Biochemist: The target is a DinB family protein from Rhodobacterales: MISVDYARTMARYNAWQNGWVAKAVQSMKPADVTKDRGAFFGSIFGTLNHLLWGDQMWLSRLADMPPPAGKITTAQDTAKHCKTVAQWAADRSRTDGQIRVWADGLRPIHLRGDLTWHSAVVDGPISQSMTMCIVTMFNHQIHHRGQVHAMLTAAGVKTADTDLPFMPDTV

The starting minibinder, our first template, is: NRELRRKIRRLMRKLRKAVKKGALPADYFALKISLMQSVRALKEAMRASGGSDPESDEVIAAAEKLLAESPVH

Co-folded model of the target and the binder:
């Protein structure tokens, strides 16, 4: 379904995209970042928080990293994952680095078979194709970043390149 | 088929409750993927036995409707 090079490229793409998003939201007034714009997670910040939370959950399964801290009991709680833009930016940068390290450590053998994890709401283990899980994480990033891009442009905020071929070799 | 139908019904009840209370996205994901996989297993079991089973057809239809009504984000 995918190669190791796909995963490494998408990990770089994620970090590249989040980099300009972070600069954009750090330059905005906090009220504009948290404003309810009718998105599924309400605001730019709510959507960014949910996305970060989702990546940290995927890393906990893919790379045996700790799951996100705190009491998150509802979908709305994920939109409140980080309290400030500064906290979000720091955590986003660290998480992007962790995804890159994980992707750099991937070998073709790791892409065979299933990823298995557990959830309290389901009896027994949950298994899903490893490549399906990896693609889901990256697609989820693109999906929610698309929502953020739409809100940023509607707010008159200048954005950057989104197409993969324009990713700098230095990323 | 009967054990698979019971598992599917149990997962459906859990998923409906999770939808109603706005449960954690990770719990949503776990319930949906387990329900979907159980429906696939029942379809395969029916095909392997060569039989049509109205009770299983009804459960599959209900589960697929619930899955479609319960998107994960």
């Amino acid at each position: 379904m995918i190669s190791v090079d796909y995963a490494r490229t998408m990990a770089r793409y994620n970090a590249w995209q989040n980099g300009w998003v972070a600069k954009a939201v750090q330059s905005m007034k906090p009220a504009d970042v948290t404003k309810d714009r009718g998105a599924f997670f309400g605001s730019i910040f709510g959507t960014l928080n949910h996305l970060l939370w989702g990546d940290q959950m995927w890393l906990s399964r893919l790379a045996d990293m700790p799951p996100p801290a705190g009491k998150i009991t509802t979908a709305q709680d994920t939109a409140k994952h980080c309290k400030t833009v500064a906290q979000w930016a720091a955590d986003r940068s660290r998480t992007d680095g962790q995804i890159r390290v994980w992707a750099d450590g991937l070998r073709p053998i790791h892409l065979r078979g299933d990823l298995t994890w557990h959830s309290a709401v389901v009896d027994g283990p949950i298994s899903q194709s490893m490549t399906m899980c990896i693609v889901t994480m990256f697609n989820h990033q693109i999906h929610h970043r698309g929502q953020v891009h739409a809100m940023l442009t509607a707010a008159g905020v200048k954005t950057a390149d989104t197409d993969l071929p324009f990713m700098p070799d230095t990323v | 088929n009967r054990e698979l139908r019971r598992k599917i019904r149990r997962l459906m009840r859990k998923l409906r409750k999770a939808v109603k209370k706005g449960a954690l996205p990770a719990d949503y994901f776990a319930l949906k993927i387990s329900l979907m996989q159980s429906v696939r297993a029942l379809k395969e079991a029916m095909r392997a036995s060569g039989g049509s089973d109205p009770e299983s057809d009804e459960v599959i239809a209900a589960a697929e409707k619930l899955l479609a009504e319960s998107p994960v984000h």

Where is the site?

Structural biologist: It spans target helices bearing Trp53, Trp58 and His140, strands bearing Trp117 and Ile126, and loops around Phe40, Thr73 and Val121. Nothing here is measured; both structures and outcomes come from computational prediction.

Biochemist: Take Pro25→Ser and Asp27→Glu, in the binder's second helix. Pro25 rests against target Trp53, Ala75 and Thr78, and Asp27 against Val121. Is predicted binding stronger or weaker?

Structural biologist: Much weaker, with no reliable placement on the target. Proline may brace the start of that helix.

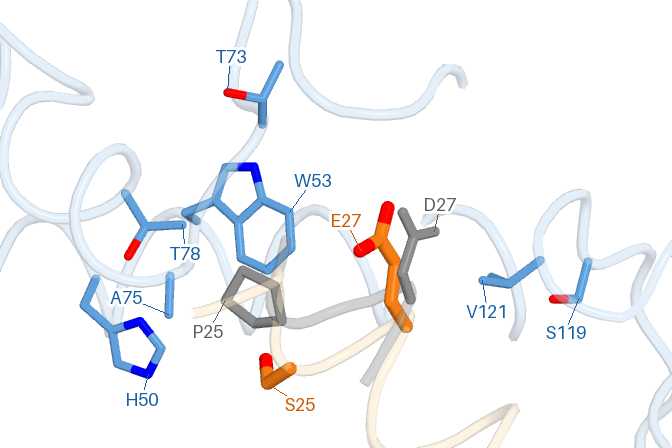
Pro25→Ser and Asp27→Glu, with old side chains gray, new ones orange, and target residues including Trp53, Ala75 and Val121 blue. In every panel, a dashed line is a polar contact in that particular model; the text counts only contacts that most of the models share.

Biochemist: At the same contacts, would I regret ordering Pro25→Val with Asp27→Glu?

Structural biologist: Probably; predicted binding gets far worse, and the pose is again uncertain. Both designs share Glu27, so losing proline needn't be the cause.

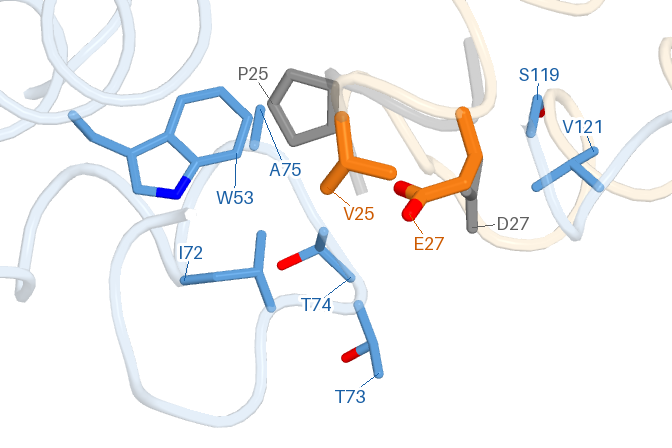
Pro25→Val and Asp27→Glu beside target Trp53, Thr73 and Val121.

Biochemist: Binder Ile33 grazes target Ile126 and Gln128. The binder's terminal His73 lies against target Phe40 and Phe41, its backbone hydrogen-bonding to His50 and His140. What do Ile33→Tyr and His73→Asn do to affinity?

Structural biologist: They lower it, the prediction says. No dependable pose emerges to explain why.

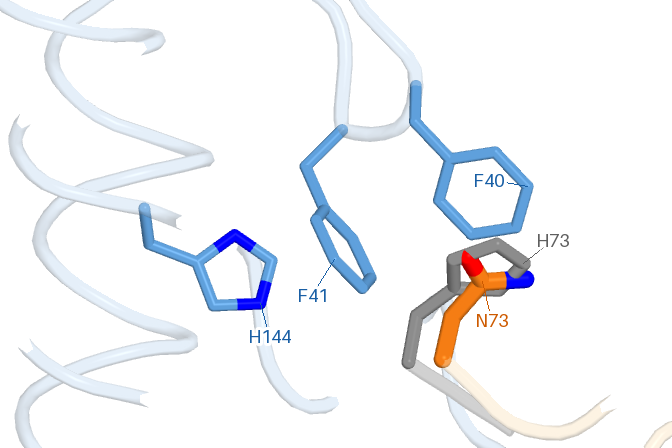
His73→Asn beside target Phe40, Phe41 and His144.

Biochemist: In helix two, Ala30 skims target Ser119, Val121, Val122 and Ile126, while Leu31 meets Val121. With Ala30→Ile and Leu31→Lys, stronger or weaker?

Structural biologist: Far weaker in the model, without a settled pose. Added bulk or charge may suit this largely nonpolar patch poorly.

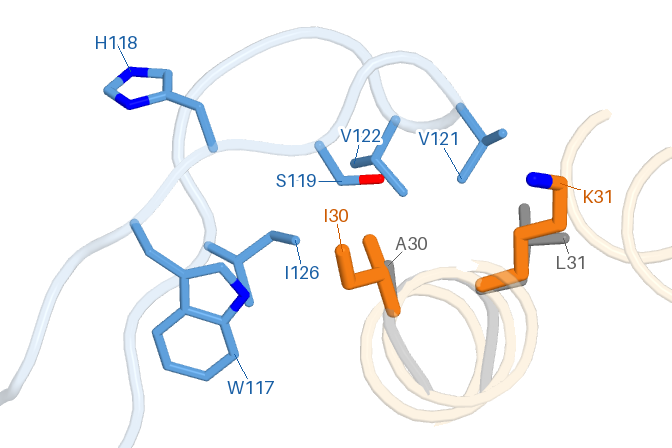
Ala30→Ile and Leu31→Lys overlaid on the template's pose, near target Trp117, Val121 and Val122.

Biochemist: Lys14, in the binder's first helix, hydrogen-bonds to target Val121's backbone. Binder loop residue Leu24 contacts target Trp53, Ile72 and Thr73, pairing backbones with the last. Would I regret Lys14→Arg with Leu24→Ala?

Structural biologist: No, predicted binding improves, and this becomes the template. Arg14 keeps the hydrogen bond and adds a salt bridge to target Asp123. That may outweigh Ala24 leaving Trp53 and binder His73's backbone bonds loosening.

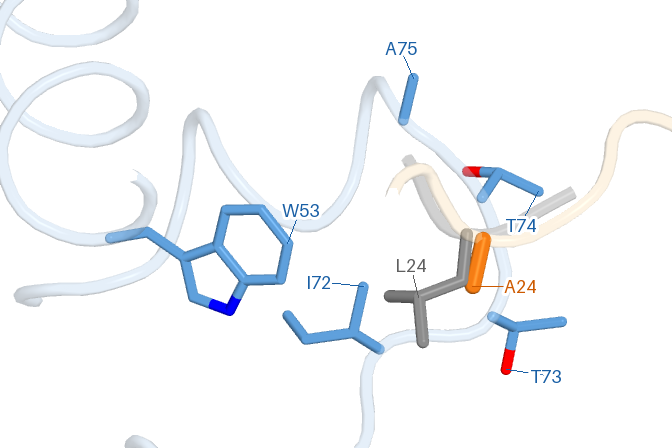
Leu24→Ala beside target Trp53, Ile72 and Thr73.

Biochemist: Tell me what Ala24→Leu, Ala30→Ser, Gln37→Asn and Ser38→Thr do to affinity. Ala24 touches target Ile72 and Thr73, Ala30 skims the Val121 region, Gln37 hydrogen-bonds to Ser127's backbone, and Ser38 has no lasting contact.

Structural biologist: They raise predicted affinity greatly, giving a new template. Ser30 hydrogen-bonds to target Trp117, Leu24 pairs backbones with Ala75, Asn37 retains Ser127, and Thr38 stays free. Binder Pro25 shifts toward target Val121, and Ala26 onto Trp53 and Ile72. Serine's small hydroxyl plausibly helps, but its contribution isn't isolated.

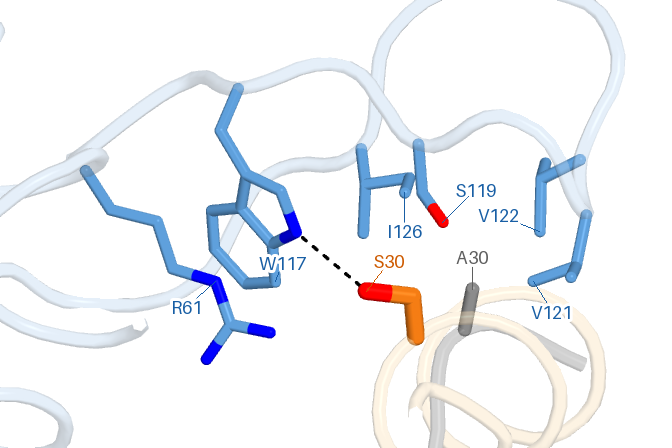
Ala30→Ser beside target Trp117, Ser119 and Ile126.

Biochemist: Binder Tyr28, in helix two, has no steady partner; His73 contacts target Phe40, Phe41 and His50. With Tyr28→Ile and His73→Gln, stronger or weaker?

Structural biologist: Stronger, as computed, so both join the template. Gln73 keeps those contacts, regains the backbone bond to target His140 and hydrogen-bonds to His143, perhaps through its flexible amide. Binder Arg10 also bridges to target Asp123, while Gly22 and Ala23 take over Leu24's backbone pairing with target Ala75.

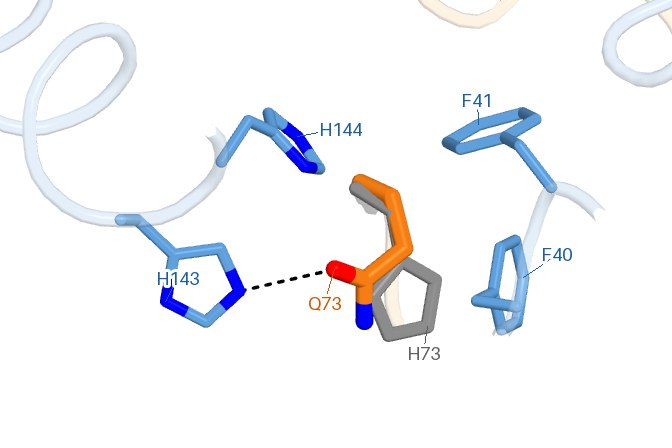
His73→Gln beside target Phe40, Phe41 and His143.

Biochemist: Would I regret Ala23→Ser with Leu31→Phe? Ala23 has that Ala75 bond, and Leu31 now covers target Val121 and Val122.

Structural biologist: Probably; modelled binding is far worse. Ser23 loses the bond. Phe31 still meets both valines, but its bulk may displace neighbours: binder Ser34 leaves Val122, and Arg10's salt bridge breaks.

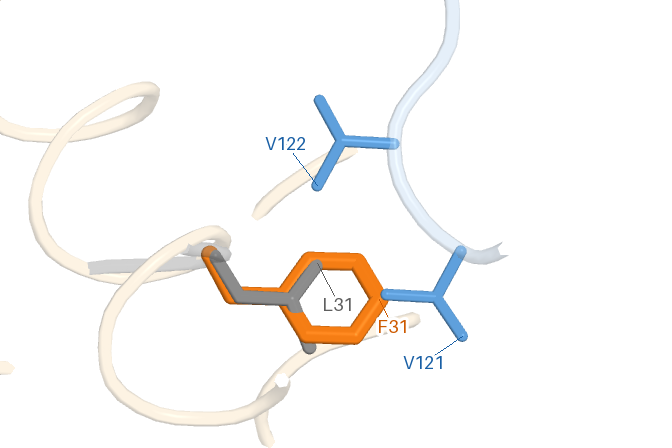
Leu31→Phe beside target Val121 and Val122.

Biochemist: What do Arg14→Tyr, Gly22→Ser, Asp27→Tyr and Ile33→Thr do to affinity? On the target, Arg14 holds Val121 and Asp123, Gly22 bonds to Ala75, Asp27 touches Val121, and Ile33 meets Trp117 and Ile126.

Structural biologist: They lower predicted affinity sharply. Tyr14 merely brushes Val121, though the other three keep their partners. Losing both Asp123 salt bridges and two loop backbone bonds probably contributes.

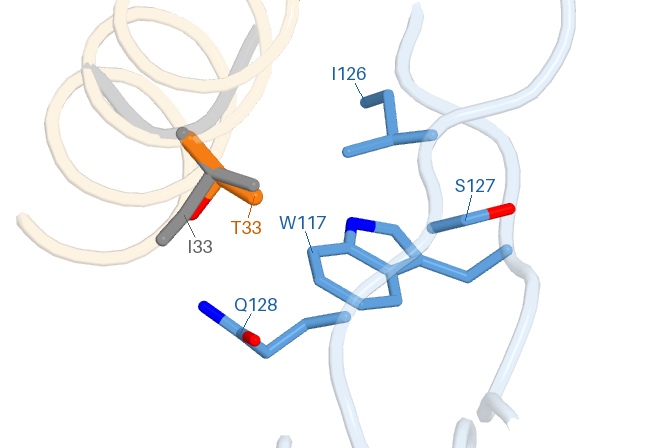
Ile33→Thr beside target Trp117 and Ile126.

Biochemist: Consider Arg14→Gly, Ala23→Ser, Ala26→Gly and Leu31→Ile. Ala26 nestles against target Trp53 and Met57; the others hold Asp123, Ala75 and the valines. Stronger or weaker?

Structural biologist: Much weaker, by prediction. Ser23 and Ile31 preserve their contacts, but Gly14 disengages, both salt bridges go, and Gly26 scarcely reaches Trp53. Glycines may also destabilize the helices.

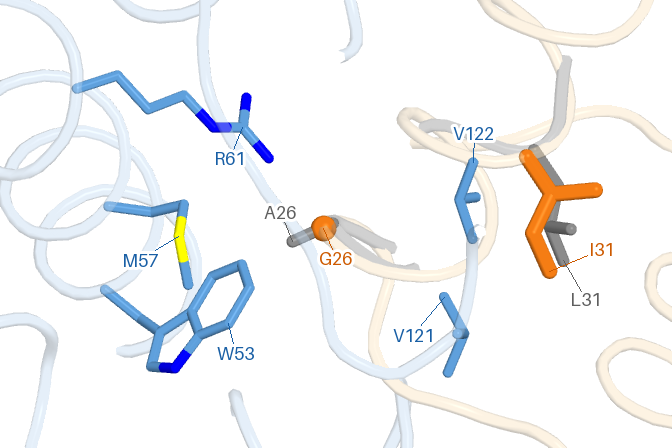
Leu31→Ile and Ala26→Gly beside target Trp53, Met57, Val121 and Val122.

Biochemist: Binder Phe29 lies against target Trp58 and Trp117, and Leu31 against the valines. Would I regret Phe29→Met with Leu31→Val?

Structural biologist: Probably; expected binding gets worse, despite new hydrogen bonds to target Arg61 and Ser119. Val31 keeps both partners, but Met29 loses Trp117. An aromatic ring may span the tryptophans better.

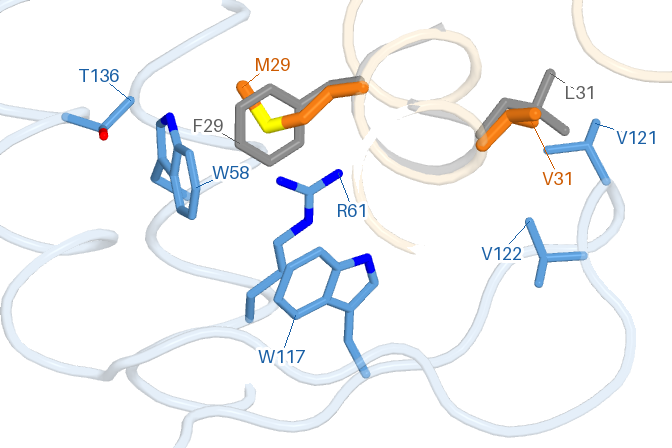
Phe29→Met and Leu31→Val beside target Trp58, Trp117, Val121 and Val122.

Biochemist: Tell me what Ala23→His, Ser30→Ile, Ile33→Gln and Gln73→Glu do to affinity. Their target partners are, respectively, Ala75, Trp117, Trp117 with Ile126, and the phenylalanine and histidine cluster.

Structural biologist: Computed affinity falls steeply, leaving no trustworthy pose. Isoleucine cannot make serine's side-chain hydrogen bond, one of several possible causes.

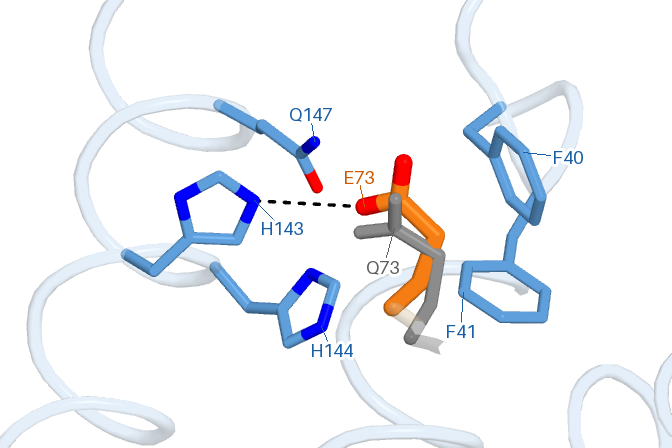
Gln73→Glu beside target Phe40, Phe41 and His143.

Biochemist: Arg10→Leu and Ser30→Gly change residues bonded to target Asp123 and Trp117. Stronger or weaker?

Structural biologist: Weaker in the prediction. Both bonds disappear, and binder Ile33 slips off Trp117. Either polar contact could matter.

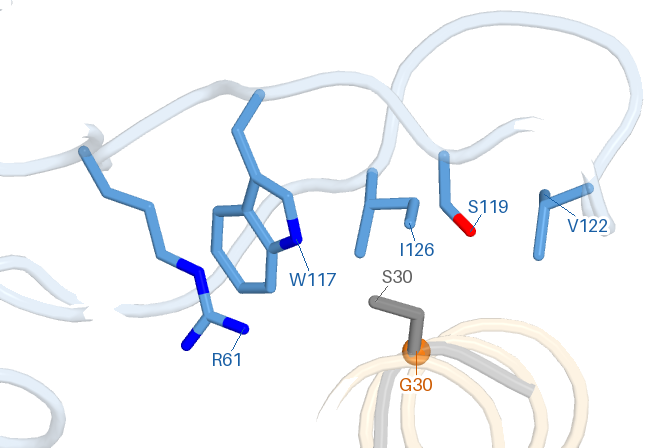
Ser30→Gly beside target Trp117, Val122 and Ile126.

Biochemist: Would I regret Ala23→Pro and Leu31→Glu, at the contacts with target Ala75 and the valines?

Structural biologist: Probably; predicted binding is much worse. Pro23, lacking a backbone NH, leans on target Thr74 as the loop rearranges. Glu31 loses Val122, and both salt bridges vanish. A carboxylate probably suits neither the valines nor nearby target Asp123.

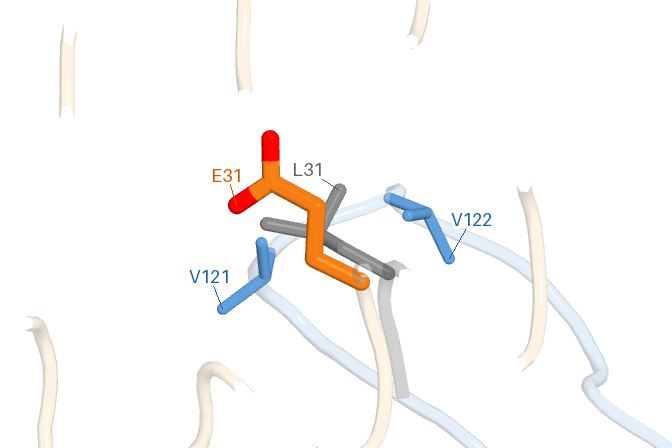
Leu31→Glu beside target Val121 and Val122.

Biochemist: What about affinity with Leu24→Met, Phe29→Tyr, Leu31→Gln and Gln73→Lys? Leu24 covers target Trp53 and Ile72 through Thr74; the others meet the tryptophans, the valines, and the phenylalanine and histidine cluster.

Structural biologist: Modelled affinity drops greatly, and placement is uncertain. With several contact patches altered together, the cause is unresolved.

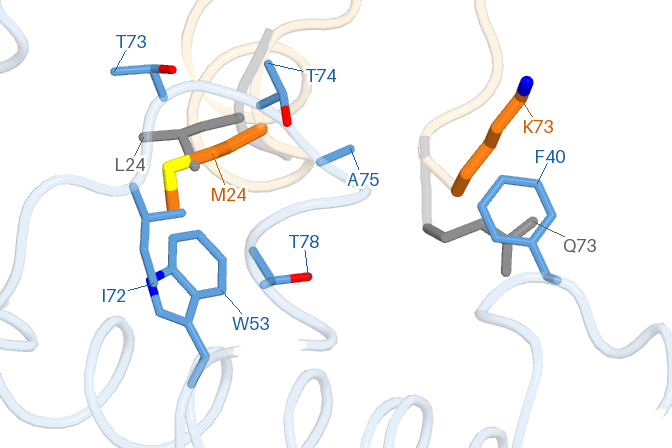
Gln73→Lys and Leu24→Met overlaid on the template's pose, near target Phe40, Trp53 and Ile72.

Biochemist: Take Arg10→Met, Ala23→Gly, Leu24→Gln and Phe29→Lys, at the contacts with target Asp123, Ala75, the Thr73 region, and Trp58 with Trp117. Stronger or weaker?

Structural biologist: Far weaker, as modelled. Gln24 keeps leucine's contacts, but Gly23 loses its bond, both salt bridges break, and Lys29 abandons the tryptophans. A charged chain seems a poor substitute for that ring.

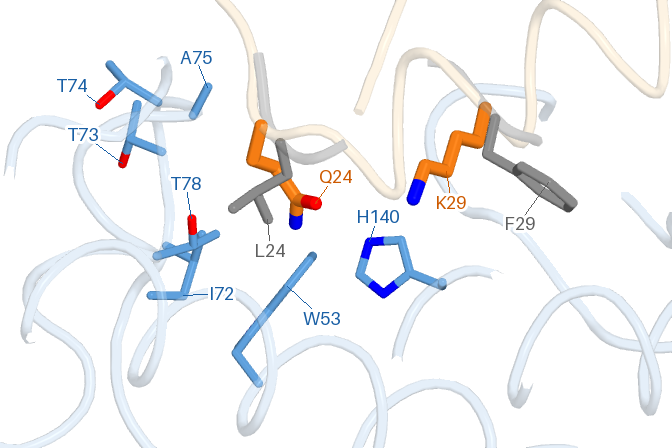
Leu24→Gln and Phe29→Lys beside target Trp53, Thr73 and His140.

Biochemist: Would I regret Arg14→Leu with Leu31→Val? Arg14 bonds to target Val121 and Asp123, and Leu31 spans both valines.

Structural biologist: Probably; predicted binding gets worse. Leu14 only grazes Val121, Val31 retains just Val122, and neither salt bridge survives. Lost charge pairing and shorter reach could both contribute.

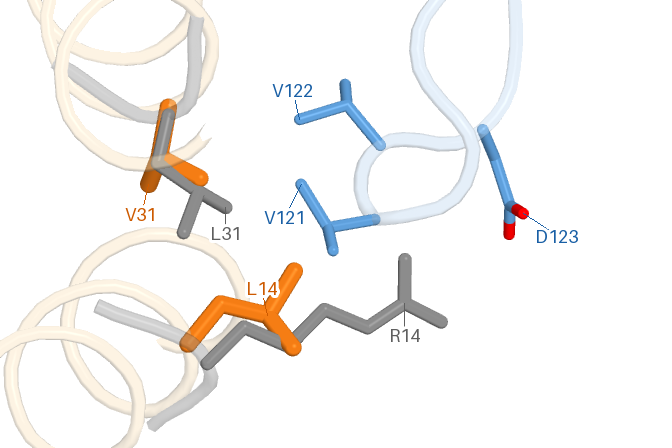
Leu31→Val and Arg14→Leu beside target Val121, Val122 and Asp123.

Biochemist: Which design comes out best overall?

Structural biologist: The template carrying Lys14→Arg, Tyr28→Ile, Ala30→Ser, Gln37→Asn, Ser38→Thr and His73→Gln. It has a confidently modelled interface and far better predicted binding than the start: NRELRRKIRRLMRRLRKAVKKGALPADIFSLKISLMNTVRALKEAMRASGGSDPESDEVIAAAEKLLAESPVQ

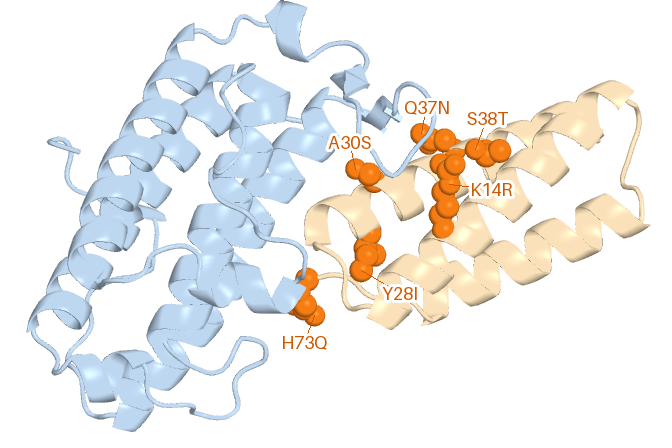
The final complex, with the target pale blue, the binder pale orange, and side chains differing from the start as orange spheres.

Biochemist: So what does this target want?

Structural biologist: Mutations always come in groups here, so individual preferences are inferences. The predictions favor arginines at binder positions 10 and 14 for target Asp123, and a loop at 22 to 24 pairing backbones with target Thr73 and Ala75.

For nonpolar contacts, they favor binder Leu24, Pro25 and Ala26 against target Trp53, aromatic Phe29 across Trp58 and Trp117, Leu31 on the valines, and Ile33 on Trp117 and Ile126. For hydrogen bonds, they favor neutral polar residues: binder Ser30, Asn37 and Gln73, facing target Trp117, Ser127 and His143.

They disfavor designs that remove either arginine, put glycine in the helices, replace Ala23, Pro25, Phe29 or Leu31, or put charge at binder positions 29, 31 or 73.